# Exploring a nanobody interface with an EthD family reductase

The target is an EthD family reductase from Actinomycetota, possibly one domain of a larger protein.

Target sequence: MSKEPQTFAKWVVIWNLPPDTDVEAWEEWYWGHHVPLAIKMPGQVKYTVSKVEHVMYGAGYYRIAEQFFPDMDTLLASINSPEGKAVADDAGEFVVDLQLLASVETDVALDN

Starting nanobody: EVQLVESGGGLVQAGGSLRLSCVASGIEELAVLMAWYRQPPGNERDWVATIYTKHTDYADSVKGRFTVSRDNAKNTLYLQMNSLEPEDTATYYCWDLYYRIWGQGTLVTVSS

The two are predicted to dock like this:
Amino acid sequence: MSKEPQTFAKWVVIWNLPPDTDVEAWEEWYWGHHVPLAIKMPGQVKYTVSKVEHVMYGAGYYRIAEQFFPDMDTLLASINSPEGKAVADDAGEFVVDLQLLASVETDVALDN
Amino acid sequence: EVQLVESGGGLVQAGGSLRLSCVASGIEELAVLMAWYRQPPGNERDWVATIYTKHTDYADSVKGRFTVSRDNAKNTLYLQMNSLEPEDTATYYCWDLYYRIWGQGTLVTVSS
């Protein structure tokens, strides 16, 4: 083994939009207001957001957000910080079907 | 020291209602994720409800009958229990996900 896999604690947030949402307006709010708040959450080392383009099977969701932390204690402190609470409050009623996961992420080395 | 103290339990007839309170001390505000659990006599603790800001989730057995809420100004978590059944008899505990601590519990007895 030439390299140890790197691990992180990962905060995963998955959601749908409320019925009759103006998607363009929602995206303007998301990128213009919500994401800037989420960037301020302490301790994160990586932050990615994705938009679901196709539901291939099972339950459908609109977007996935992922925030990476060095360990679970840092993740828990971040979501409970004033910044983490502000992000949670800002999402408020603009999201439905909210799923929250705190997991451990391990990079799996590829042979290429 | 962070402490959680539950109250509001008691004896109630089936079909009745109770409101439980959980007061947190030793912190400026409640954790962003708070939950209620219950332990029926002779059994393990079972999840009842979770609150994340205004988002709530419930065990199937209590959906439509129980409502979790919070008052951050009073550092208090509530559980409104309506249409109580004998199967709801348990000691009810509040749970702080960040500090990973329990309160002392408050006993609810539902008689037929």

The site spans a helical stretch from target Met72 to Ala91, loop residues Gly92, Val95 and Leu98, and strand residues Trp11 and Leu100. Numbering is sequential along each chain, with no antibody scheme. All structures and outcomes here are computed predictions, and none comes from an experiment.

Each mutant is built from, and compared with, the best design so far, called the working design. Mutations always belong to the nanobody.

## 1. A31S and H55F

This mutant is predicted to bind better and becomes the working design. In CDR2, His55 hydrogen-bonds to the target's Gly92 backbone and rests against Val95 and Leu98. Phe55 gives up the bond but covers target Ala91, Gly92, Val95 and Leu98, a nonpolar patch that plausibly suits its ring. CDR1 position 31 only grazes target Asn80 either way, though its contribution cannot be separated.

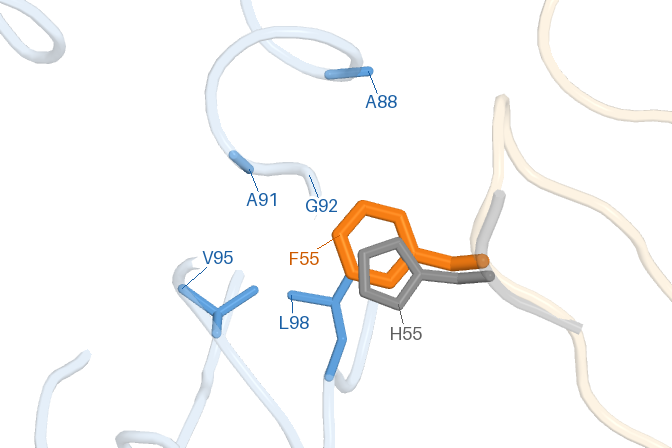
H55F beside target Ala91, Gly92, Val95 and Leu98, with the old side chain gray, the new one orange and target residues blue. Here and below, any dashes link polar atoms that lie close in one sampled model; the description keeps to bonds found in a majority of the models.

## 2. V32M and R100N

The pair is predicted to destabilize the complex greatly. Met32 in CDR1 keeps valine's backbone hydrogen bond to target Asn80 but loses Ile79, while Asn100 in CDR3 drops a faint touch on target Leu76. Binder Glu29 and Leu30 both release target Lys85, suggesting that the longer methionine displaces CDR1.

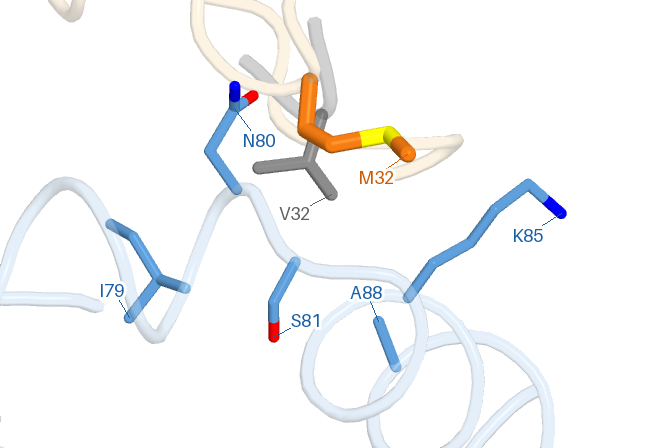
V32M with target Ile79, Asn80 and Lys85.

## 3. S31N and Y98R

A much weaker binder is expected. Asn31 sits more closely against target Asn80, and Arg98 in CDR3 meets target Leu76, Ala77 and Asn80 just as tyrosine does. Binder Glu29 stops packing against target Lys85. These small shifts hardly explain the drop, although a charge beside nonpolar residues may be costly.

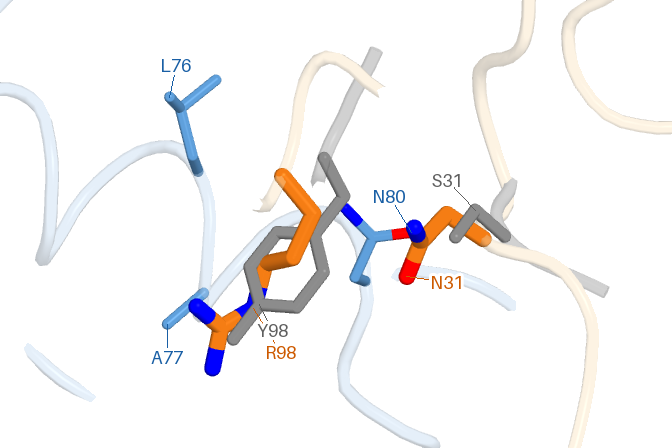
Y98R and S31N near target Leu76, Ala77 and Asn80.

## 4. E29Y, T53I and F55M

Together these are predicted to bind far worse. Tyr29 cannot form glutamate's salt bridge with target Lys85, and binder Leu30 loses its backbone bond there too. Ile53 adds contact with that lysine, but Met55 retains only target Leu98 from phenylalanine's patch. Losses at both anchors probably add up.

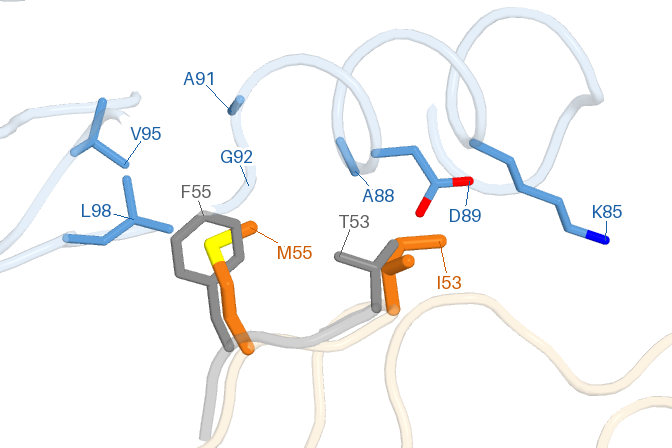
F55M and T53I with target Lys85, Ala88, Ala91, Gly92, Val95 and Leu98.

## 5. L30V, L33I and R100A

This mutant is expected to be a weaker binder. Val30 preserves the backbone bond to target Lys85, and Ile33, like leucine, merely brushes target Trp11 and Ile79. Ala100 loses arginine's light touch on target Leu76. The contacts offer no clear explanation.

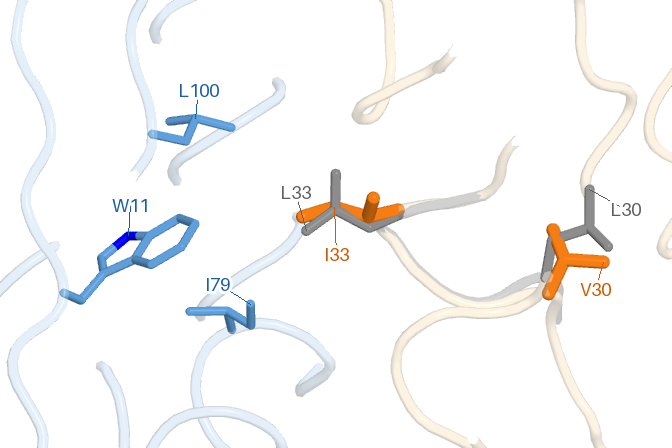
L33I and L30V near target Trp11, Ile79 and Leu100.

## 6. S31P, L33Y and F55G

Binding is predicted to be far worse, and the nanobody has no reliable placement on the target. Gly55 removes the ring covering the target's Val95 patch, proline restricts the CDR1 backbone, and Tyr33 adds bulk near target Trp11 and Ile79. Any of these could be responsible.

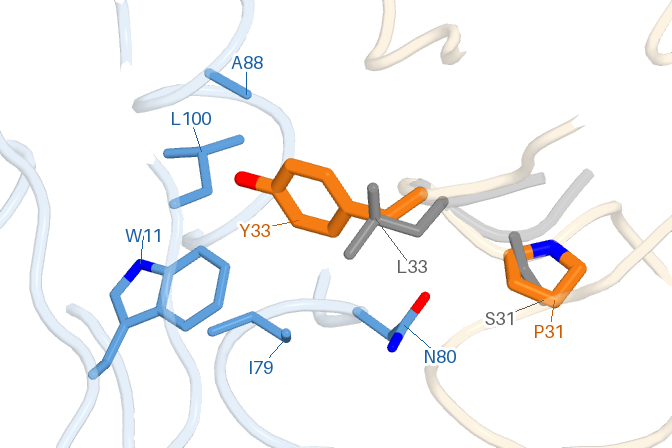
L33Y and S31P with target Trp11, Ile79 and Asn80.

## 7. S31N, Y52S and F55I

These mutations are predicted to destabilize the complex severely. The modelled arrangement is too uncertain to read new contacts. In the working design, Tyr52 lies against target Trp11, Ala88, Leu98 and Leu100, next to Phe55. Removing both CDR2 rings probably strips away much of the hydrophobic interface.

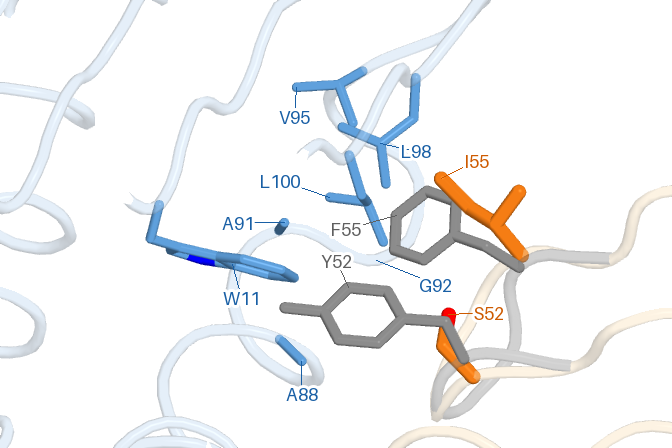
F55I and Y52S, overlaid on the earlier design's pose, with target Trp11, Ala88, Val95, Leu98 and Leu100.

## 8. L30Q and V32Q

The double mutant is predicted to bind worse. The backbone bond from position 30 switches from target Lys85 to Asn80, and Gln32 keeps Asn80 while losing Ile79 and Lys85. Binder Glu29 loses its salt bridge, and Tyr52 trades target Leu98 for Ile79. As with Met32, a longer side chain here accompanies an apparent shift of CDR1.

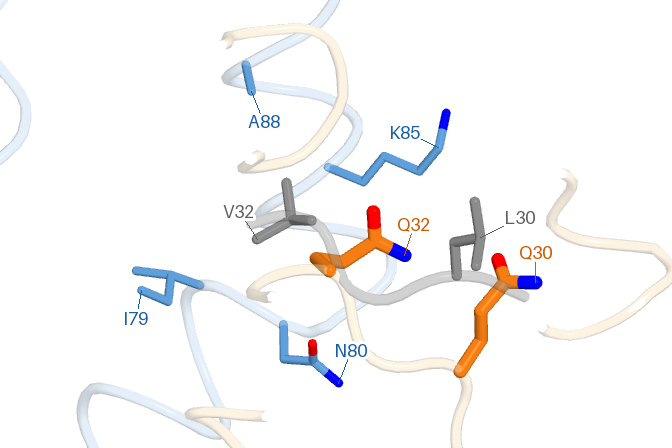
V32Q and L30Q near target Ile79, Asn80 and Lys85.

## 9. Y52V, T53V and D57N

The result is expected to be a weaker binder. Val52 reaches only target Leu100, abandoning Trp11, Ala88 and Leu98, and binder Phe55 slips off target Ala91 and Gly92. Val53 gains target Lys85 as binder Leu30 loses its bond to it, while position 57 stays clear of the interface. Valine seems too small to replace the tyrosine.

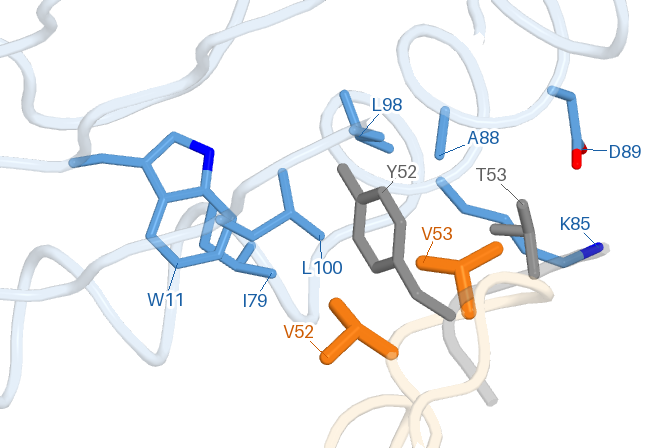
Y52V and T53V with target Trp11, Lys85, Ala88, Leu98 and Leu100.

## 10. L33I and L97H

Predicted binding is essentially unchanged, and the working design stays. Ile33 still skims target Trp11 and Ile79, while His97 in CDR3 loses a marginal contact with target Leu76. Both positions appear peripheral, which points to L30V or R100A as the likelier problem in mutant 5.

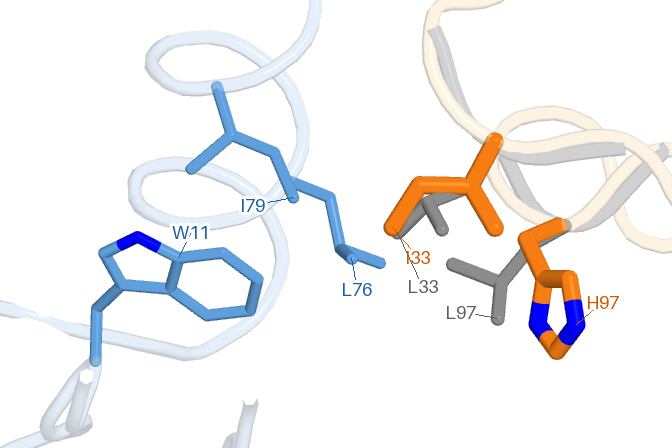
L33I and L97H near target Trp11, Leu76 and Ile79.

## 11. S31T, Y52F and Y98H

This combination is predicted to bind much worse. Thr31 presses against target Asn80, Phe52 loses tyrosine's contact with target Leu98, and His98 exchanges packing on target Leu76 for a hydrogen bond to its backbone. Binder Glu29 and Leu30 also loosen their hold on target Lys85. Several modest losses may be compounding.

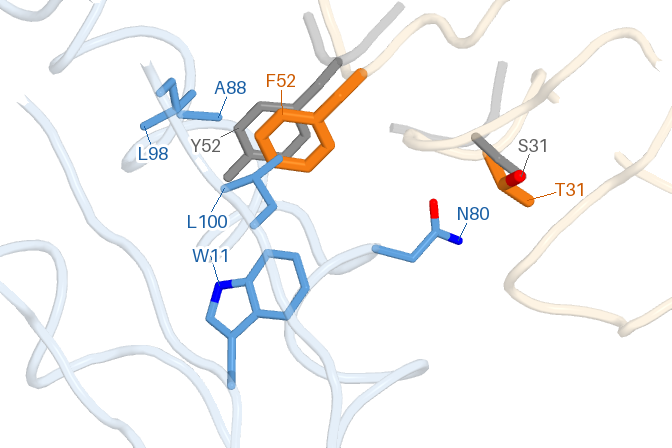
Y52F and S31T with target Trp11, Asn80, Ala88, Leu98 and Leu100.

## 12. T53S

This single mutation is predicted to stabilize the complex and is carried forward. Ser53 keeps threonine's contact with target Ala88 and adds a hydrogen bond to Asp89, while binder Leu97 settles against target Leu76. Dropping the methyl group may let the hydroxyl turn toward the carboxylate.

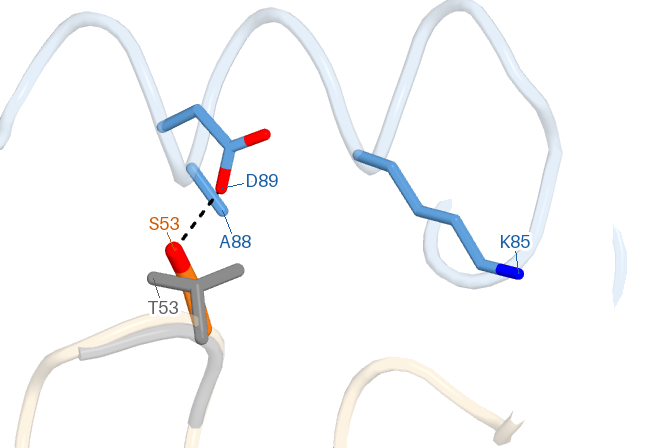
T53S beside target Lys85, Ala88 and Asp89.

## 13. K54E and F55R

A far weaker binder is expected. Arg55 hydrogen-bonds to the backbones of target Gly92 and Val95 but packs only against Leu98, so polar bonds seem a poor substitute for covering this patch. Glu54 loses lysine's slight contact with target Asp89 and Gly92, and the aspartate may repel it.

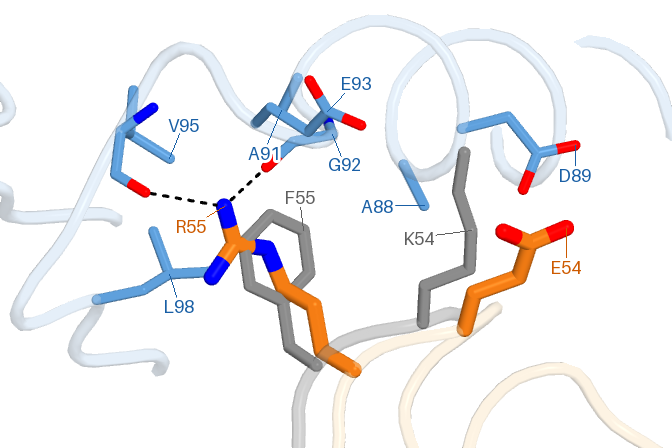
F55R and K54E with target Asp89, Gly92, Val95 and Leu98.

## 14. S53N, L97W and Y98M

The triple mutant is predicted to bind better and becomes the working design. Met98 keeps target Leu76 and Asn80 but exchanges Ala77 for Ile79, perhaps because its flexible, nonpolar chain fits the helix more closely. Binder Ser31 now hydrogen-bonds to target Asn80, and Arg100 leans on target Leu76. Asn53 retains target Ala88 without the Asp89 bond, and Trp97 only grazes target Leu76. No single mutation can take the credit.

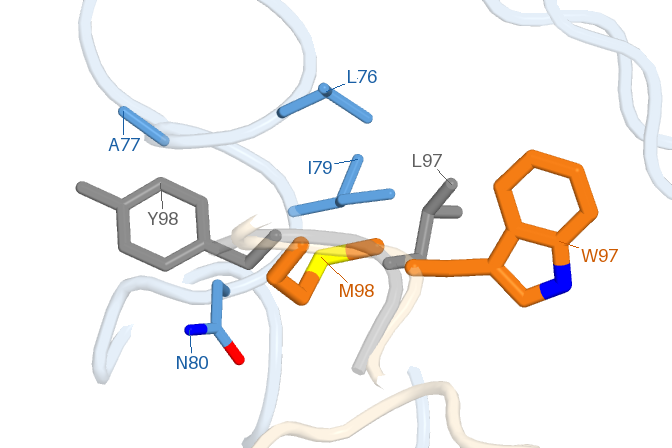
Y98M and L97W near target Leu76, Ala77, Ile79 and Asn80.

## 15. F55H, M98Y and Y99R

These changes are predicted to destabilize the complex. His55 recovers its bond to target Gly92 but packs only on Leu98, Tyr98 returns from target Ile79 to Ala77, and Arg99 loses a faint contact with target Asn80. Binder Leu30 and Ser31 lose their hydrogen bonds, although Asn53 gains one to target Asp89. The two reversions are consistent with a preference for Phe55 and Met98.

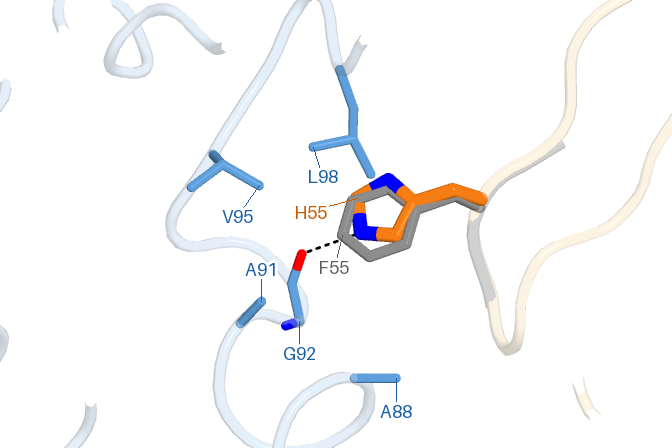
F55H with target Ala91, Gly92, Val95 and Leu98.

## 16. E29S, N53Q and Y99T

This mutant is predicted to bind worse. Ser29 replaces the salt bridge to target Lys85 with a hydrogen bond, and Thr99 no longer brushes target Asn80. Binder Ser31 loses its bond to Asn80, and Arg100 leaves target Leu76. Gln53 gains contact with target Lys85 and a bond to Asp89, evidently without compensating.

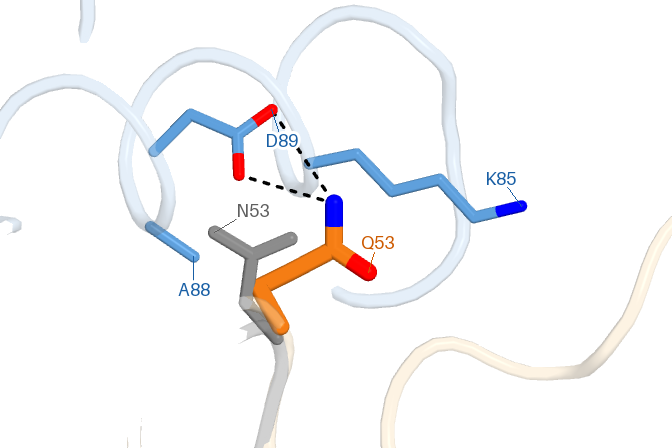
N53Q beside target Lys85, Ala88 and Asp89.

## The final design

Mutant 14 is the best overall and is predicted to bind far better than the start, with a confidently modelled interface. It carries A31S, T53N, H55F, L97W and Y98M.

Final sequence: EVQLVESGGGLVQAGGSLRLSCVASGIEELSVLMAWYRQPPGNERDWVATIYNKFTDYADSVKGRFTVSRDNAKNTLYLQMNSLEPEDTATYYCWDWMYRIWGQGTLVTVSS

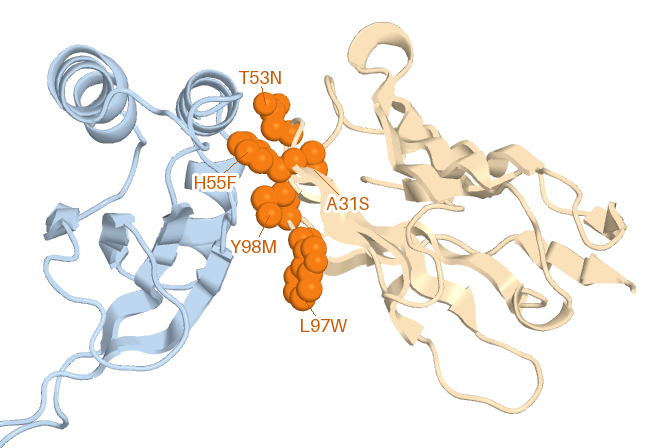
The final complex, with the target pale blue, the nanobody pale orange and side chains that differ from the start as orange spheres.

## What this target wants from a binder

The predictions favor two aromatic residues in CDR2: Tyr52 against target Trp11, Ala88, Leu98 and Leu100, and Phe55 across target Ala91, Gly92, Val95 and Leu98. Position 53 suits a small polar residue, serine or asparagine, beside target Ala88. Its hydrogen bond to Asp89 appears optional.

In CDR1, they favor acidic Glu29 and the Leu30 backbone holding target Lys85, with small Ser31 and compact Val32 at target Asn80. In CDR3, they favor nonpolar Met98 against target Leu76 and Ile79, and Arg100, which forms a salt bridge with target Asp73 in the final model. Positions 33 and 97 tolerate some change.

The predictions argue against shrinking either CDR2 ring, lengthening position 32, removing the charge at 29, or placing arginine at 55 or 98. Most of these changes appear only in combination, so their individual effects remain inferences.